Scientist: A tryptophan stands out among the helices of this site on our target, a PDEase domain-containing protein from Naviculales. The binder is a nanobody, numbered sequentially rather than by an antibody scheme.

The target sequence is MQHWHVYRKWNEKFFRECYKAYQDGRAEQNPVDGWYKGEIGFFDFYIIPLAKKLKECGVFGKSSDEYLNYAMTNRKEWERRGEEVVAEMVQSFHSKE

The starting binder is QVQLQESGGGLVQAGGSLRLSCAASGNPFFLIKMGWYRQAPGKEREFVAGIIRIFALYADSVKGRFTISRDNAKNTVYLQMNSLKPEDTAVYYCAAFRYFDAEDYWGQGTQVTVSS

Co-folded model of the target and the binder:
Amino acid sequence: MQHWHVYRKWNEKFFRECYKAYQDGRAEQNPVDGWYKGEIGFFDFYIIPLAKKLKECGVFGKSSDEYLNYAMTNRKEWERRGEEVVAEMVQSFHSKE
Amino acid sequence: QVQLQESGGGLVQAGGSLRLSCAASGNPFFLIKMGWYRQAPGKEREFVAGIIRIFALYADSVKGRFTISRDNAKNTVYLQMNSLKPEDTAVYYCAAFRYFDAEDYWGQGTQVTVSS
Repeated sequence: MQHWHVYRKWNEKFFRECYKAYQDGRAEQNPVDGWYKGEIGFFDFYIIPLAKKLKECGVFGKSSDEYLNYAMTNRKEWERRGEEVVAEMVQSFHSKE
Repeated sequence: QVQLQESGGGLVQAGGSLRLSCAASGNPFFLIKMGWYRQAPGKEREFVAGIIRIFALYADSVKGRFTISRDNAKNTVYLQMNSLKPEDTAVYYCAAFRYFDAEDYWGQGTQVTVSS
């Protein structure tokens, strides 16, 4: 897991792929309608439980604490700003013309 | 390292159906996208379908006929292939992608053959 700025770059990369597919008729679901809550679920049901399990097993040693800390920090920041981030990504997508 | 294992390929008549499965093992951490590509003899590998978390994406040639789904608890992706055509004959490869990793992960492929 990485700093917020790096996480956001990767998040936008995948959002744009989904959104372009939807705009082109190659996807049934508009990612705007579920991206915010979907990322909350990704953190809560996949990323954070996995990071906690890795910490318990000691796979990364003391680096396991940093990994979990990055995950929880990004989760909190996404909760605070995620809807705004999604809106910005949509506007950015259409402004590149 | 992520290892991908495909299954479910085979021979089927035109108009029939097959379901492909791909299980991820090893270190399948942070798999954000899983998907299917295919390659027919003498042709380039082409995208078929992908799923980014819950969002399914399709190539135009398969939309409406193929359905991708994912079981995160099993780190497994499925491709339900309906209304199969001879043009769908190819080796189908599973691929996986994760956050913060520029490396793509690929399975060995499974053959799908659609006869007239």

Colleague: That tryptophan is the target's Trp10. Every structure and binding effect here is computed, not measured. Each variant is compared with the template, the best design so far.

Scientist: Does R98D make the binder stickier?

Colleague: No, it is predicted to be about equally sticky. Arg98 in CDR3 only grazes the target's Trp10, and Asp98 holds no steady contact. The pose shifts, trading some contacts for others, and the template stays.

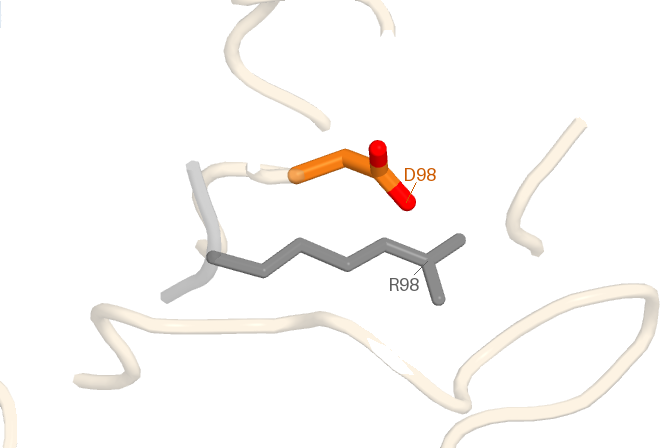
R98D, with no target residue near enough to draw; close-ups show old side chains gray, new ones orange and target residues blue. Here and below, any dashes link polar atoms that lie close in one sampled model; the discussion ignores those that don't recur across predictions.

Scientist: How does R53Y alter the interaction?

Colleague: The predicted interaction is enhanced. Arg53 in CDR2 forms a salt bridge with the target's Glu39. Tyr53 hydrogen-bonds to it instead and still lies against Trp35 and Phe42, aromatic neighbors that probably suit a ring. The pose also shifts, bringing the binder's Ile32 onto the target's Trp10. This becomes the template.

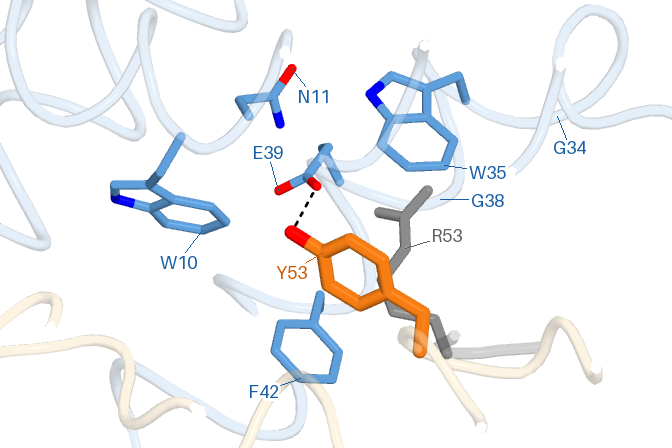
R53Y with target residues including Trp35, Glu39 and Phe42.

Scientist: What does F30G do to the strength of the complex?

Colleague: It weakens it in the prediction. Phe30 in CDR1 covers the target's Tyr46, Ile47, Leu50 and Leu54, whereas glycine only brushes the first two. The pose shifts, and the binder's Phe29 reaches the target's Ile47 and Ala51, apparently without making up the loss. We keep Phe30.

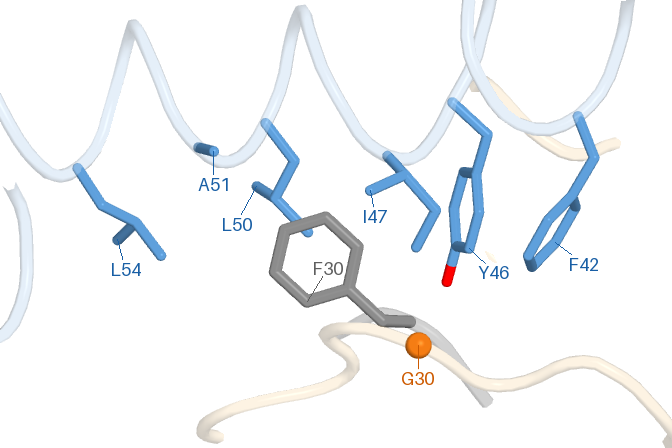
F30G beside the target's Tyr46, Ile47, Leu50 and Leu54.

Scientist: Does K33G leave affinity intact?

Colleague: No, predicted affinity drops sharply. Lys33 in CDR1 rests on the target's Phe14 and pairs with Glu17. Glycine can do neither, which may be why no reliable pose emerges.

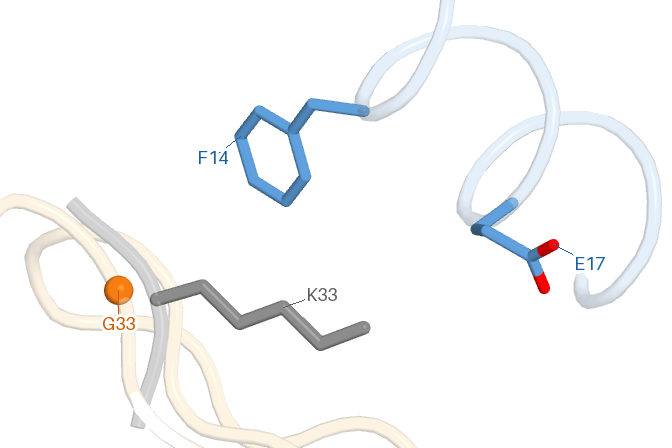
K33G with the target's Phe14 and Glu17.

Scientist: Does F100Y enhance binding?

Colleague: No, it greatly reduces predicted binding. Phe100 in CDR3 sits against the target's Met1, Ala51 and Tyr67. In a shifted pose, Tyr100 lies by Val6, Tyr7 and Trp10 and hydrogen-bonds to Asn74. The original spot may have no room for a hydroxyl.

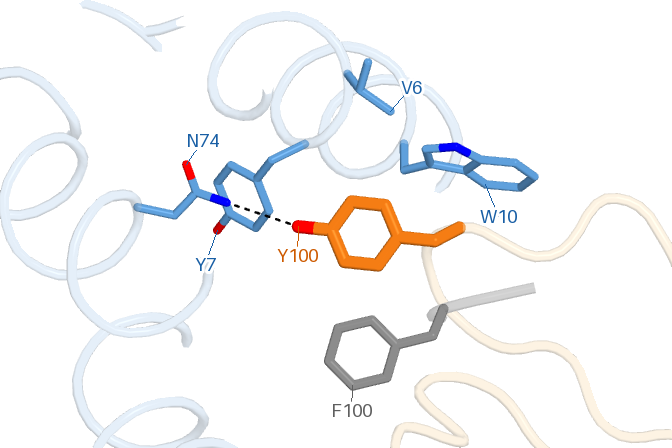
F100Y, with the old binder overlaid on the new pose, near the target's Val6, Tyr7, Trp10 and Asn74.

Scientist: Is A56K a tighter or a looser binder than the template?

Colleague: Neither; predicted affinity is about the same. Alanine and lysine at this CDR2 position both just skim the target's Arg26 and Ala27, so the added charge has little to act on. Ala56 stays.

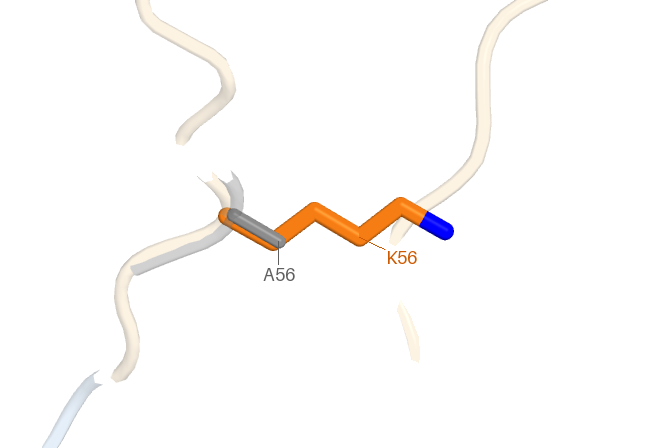
A56K, with no target residue close enough to draw.

Scientist: Does F29I make it stickier?

Colleague: No, it models as about equally sticky. Both side chains meet the target's Leu50 and Leu54, so this CDR1 position seems not to need a ring. The template is unchanged.

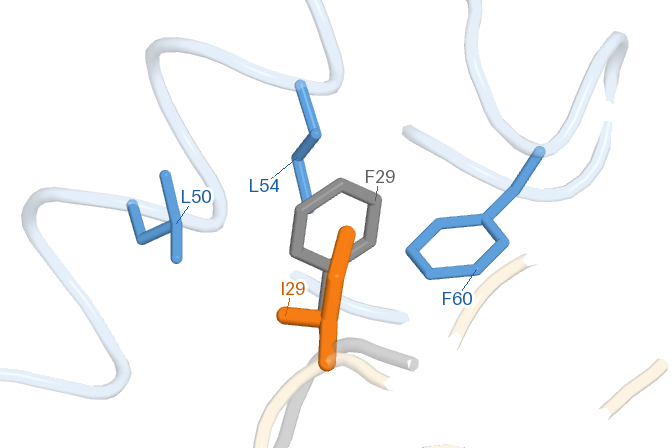
F29I near the target's Leu50, Leu54 and Phe60.

Scientist: How does I32L affect the interaction?

Colleague: The computed interaction is greatly diminished. Ile32 in CDR1 nestles among the target's Trp10, Phe14 and Phe42, and with leucine the model finds no convincing placement. The two are equal in size but branch differently, suggesting that shape matters here.

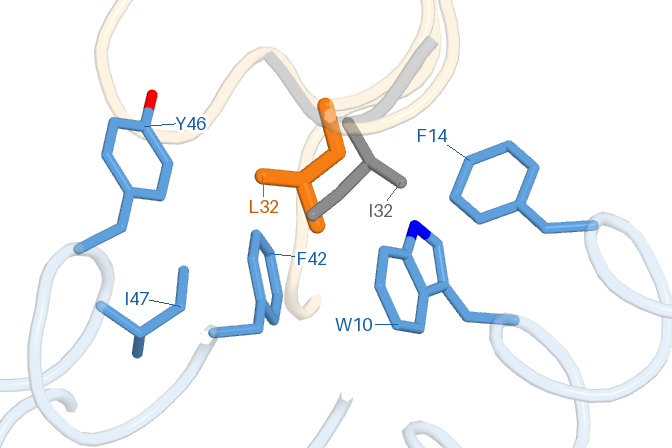
I32L among the target's Trp10, Phe14 and Phe42.

Scientist: What does F100M do to the complex?

Colleague: It is predicted to weaken it severely. Methionine leaves the target's Met1, Ala51 and Tyr67 for Val6, Tyr7 and Trp10, much as tyrosine does. A flexible hydrophobic chain seems a poor substitute for the flat ring.

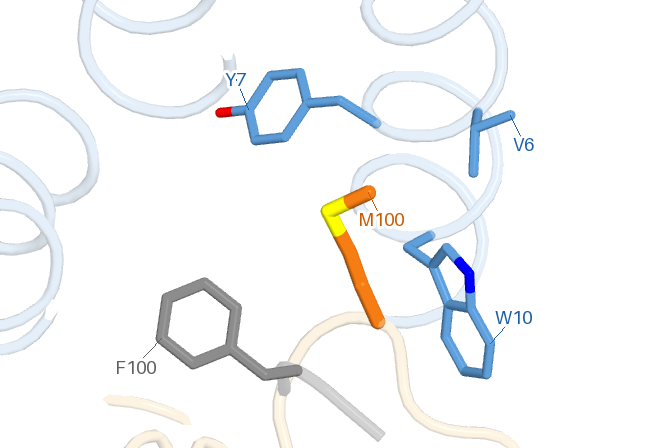
F100M, with the old binder overlaid on the new pose, by the target's Val6, Tyr7 and Trp10.

Scientist: Does affinity survive F100W?

Colleague: No, modelled affinity falls steeply. Trp100 keeps the target's Tyr67 but loses Met1 and Ala51. With all three replacements faring badly, I infer that the spot fits phenylalanine closely.

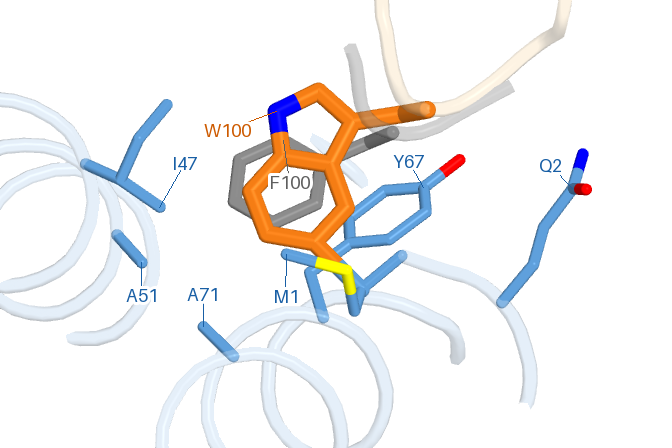
F100W with target residues including Met1, Ala51 and Tyr67.

Scientist: Do I32W, Y53S and R98F together enhance binding?

Colleague: No, predicted binding is much reduced. Trp32 touches more of the target, adding Met1, Tyr7 and Asn11, but Ser53 gives up the packing on Trp35 and Phe42 and the hydrogen bond to Glu39. The binder's Phe98 finds no lasting partner. Crowding at 32 or the gap at 53 could be responsible; this variant cannot separate them.

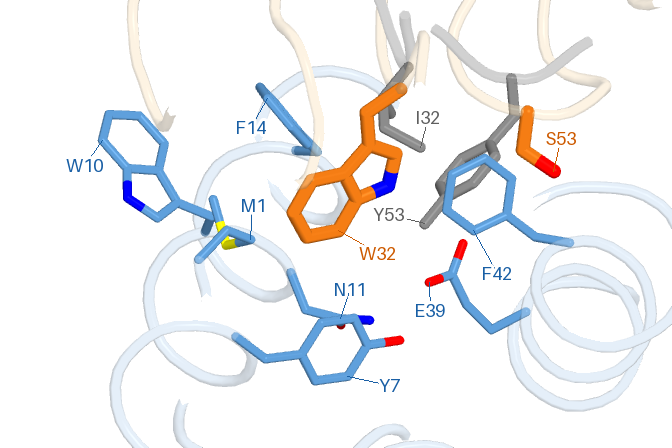
I32W and Y53S near the target's Trp10, Phe14, Glu39 and Phe42.

Scientist: Is Y99L tighter or looser?

Colleague: Looser, by prediction. Tyr99 in CDR3 contacts the target's Tyr7, Trp10, Phe43 and Ile47, and its backbone bonds to Gln2. Leucine reaches only Trp10 and Tyr70, so it probably fills this aromatic pocket less well.

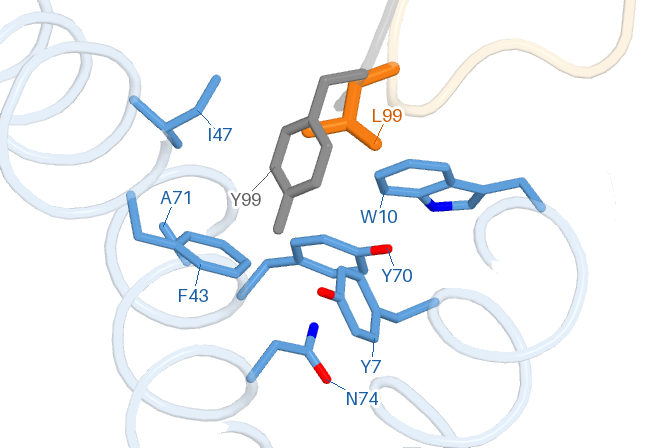
Y99L with the target's Tyr7, Trp10, Phe43, Ile47 and Tyr70.

Scientist: Do I54L, L57G and Y58D make the binder stickier?

Colleague: No, it is expected to be far less sticky, and no pose is trustworthy. In the template's CDR2, Ile54 hardly meets the target, Leu57 covers the target's Glu17, Cys18 and Ala21, and Tyr58 bonds through its backbone to Arg26. Losing the leucine is a plausible cause, but it isn't isolated.

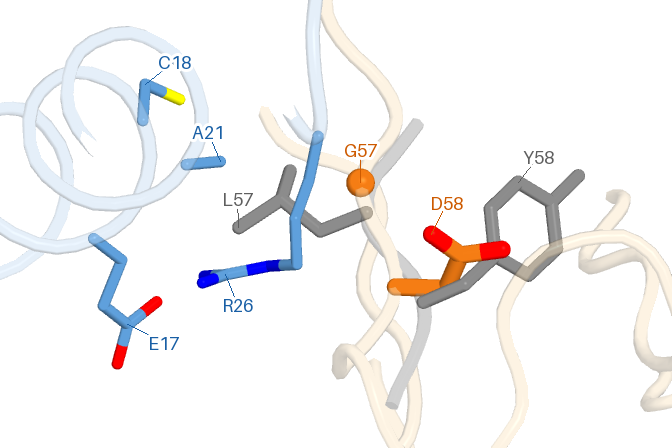
L57G and Y58D beside the target's Glu17, Cys18, Ala21 and Arg26.

Scientist: How do F29N, I54V and Y99F alter the interaction?

Colleague: They leave the predicted interaction essentially unaltered. Asn29 keeps the target's Leu50 but loses Leu54, and Val54 remains peripheral. Phe99 drops the backbone bond to the target's Gln2, yet holds the aromatic pocket and adds Phe42 and Tyr70. Gains and losses might cancel. The template stays.

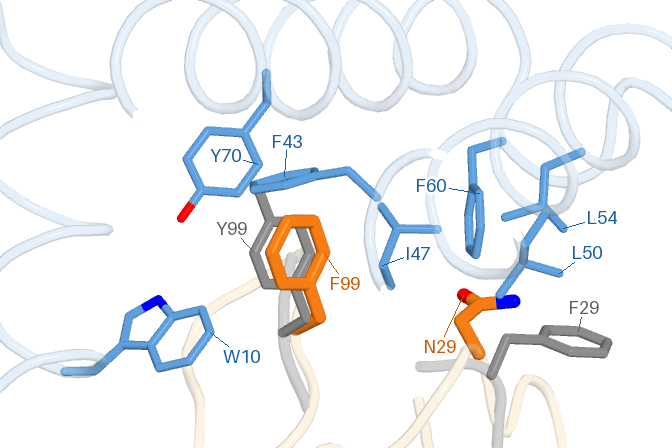
Y99F and F29N with target residues including Trp10, Phe43, Leu50 and Tyr70.

Scientist: What do F29A, I52G and Y58T do to the complex?

Colleague: They weaken it greatly in the model, leaving no credible pose. Ile52 in CDR2 normally lies on the target's Phe14, Glu17 and Cys18, so glycine could leave a hollow. But Ala29 also removes a ring from the target's Leu50 and Leu54, and Thr58 might disturb the backbone pairing with Arg26.

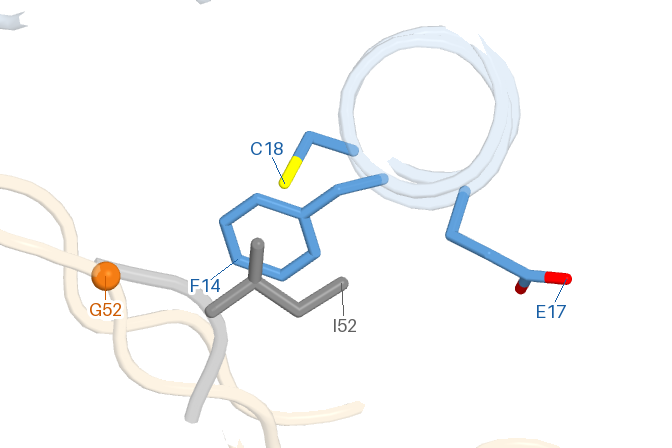
I52G against the target's Phe14, Glu17 and Cys18.

Scientist: Does L57M leave affinity intact?

Colleague: No, computed affinity drops a long way. Methionine touches the same target residues, Glu17, Cys18 and Ala21, so the local contacts don't explain it. Nearby, the binder's Tyr58 loses a backbone hydrogen bond to the target's Arg26, and framework Lys63 loses contact with it. Leucine may help hold that edge in place.

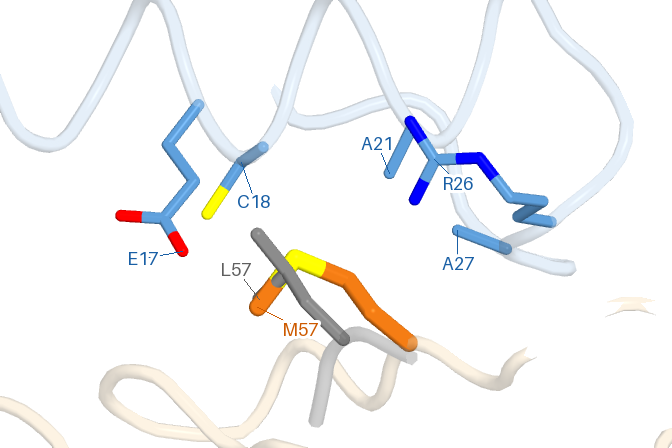
L57M with the target's Glu17, Cys18, Ala21 and Arg26.

Scientist: Do F55Y, Y58R and Y99F enhance binding?

Colleague: Yes, they enhance predicted binding. Tyr55 in CDR2 keeps the old ring's contacts with the target's Cys18, Gln29, Pro31 and Trp35, and Arg58 preserves the backbone bonds to Arg26. Phe99 again trades the bond to the target's Gln2 for contact with Tyr70, while the binder's Phe30 gains the target's Phe60. No single change can take the credit, and all three enter the template.

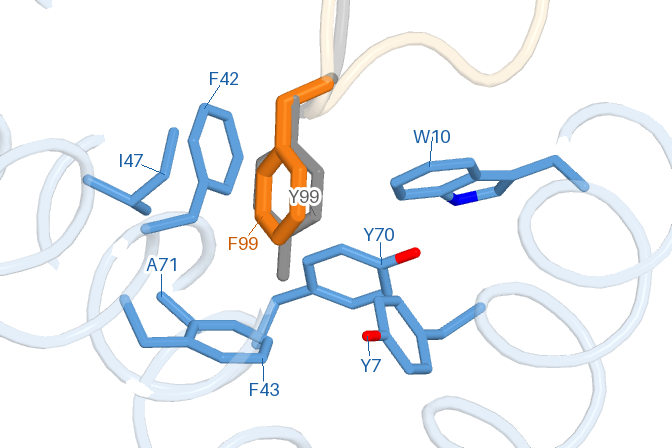
Y99F among the target's Tyr7, Trp10, Phe43, Ile47 and Tyr70.

Scientist: On this template, is F30G tighter or looser?

Colleague: Tighter, the prediction says, although the same change hurt earlier. Gly30 keeps the backbone hydrogen bond to the target's Tyr46 but gives up Ile47, Leu50, Ala51, Leu54 and Phe60. In this model the binder's Phe100 covers all five, while its Asn27 gains the target's Val59 and its Arg98 gains Phe60. Removing the ring perhaps pays only when another can take over the patch. The change is kept.

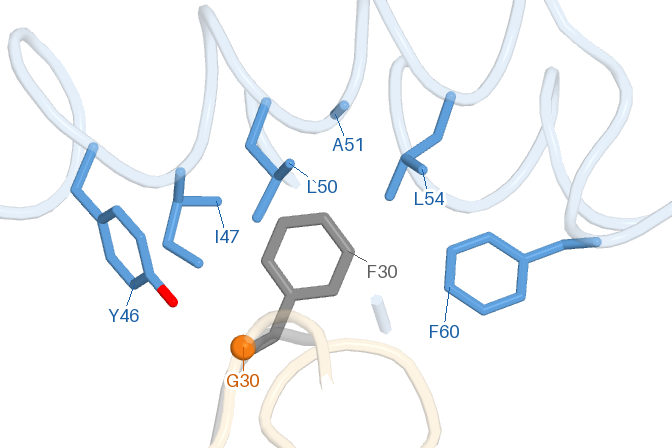
F30G beside the target's Tyr46, Ile47, Leu50, Ala51, Leu54 and Phe60.

Scientist: Which design is best overall?

Colleague: The one carrying F30G, R53Y, F55Y, Y58R and Y99F. It is predicted to bind far better than the start, with a confidently modelled interface.

Its sequence is QVQLQESGGGLVQAGGSLRLSCAASGNPFGLIKMGWYRQAPGKEREFVAGIIYIYALRADSVKGRFTISRDNAKNTVYLQMNSLKPEDTAVYYCAAFRFFDAEDYWGQGTQVTVSS

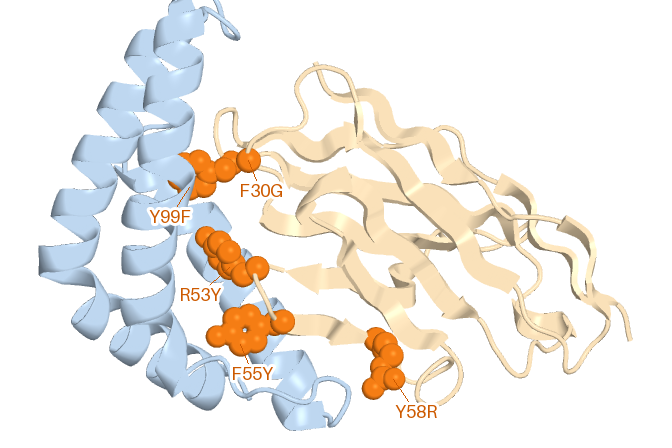
The final complex, with the target pale blue, the binder pale orange and side chains that differ from the start as orange spheres.

Scientist: So what does this target want from a binder?

Colleague: The predictions favor closely fitted hydrophobic side chains with a few polar anchors. That means Ile32 among the target's Trp10, Phe14 and Phe42, an aromatic ring at binder position 99 beside Tyr7 and Phe43, and Phe100 by Ala51 and Tyr67. The binder's Lys33 pairs with the target's Glu17, and its Tyr53 bonds to Glu39. In CDR2, the models retain Ile52 and Leu57 over the target's Cys18, a ring at 55, and backbone bonds from 58 to the target's Arg26.

Binder positions 29, 56 and 98 look more forgiving. The predictions argue against losing Lys33, shrinking the ring at 99, or making even conservative swaps at 32, 57 and 100. They favor glycine at 30 only where another ring covers the patch around the target's Leu50.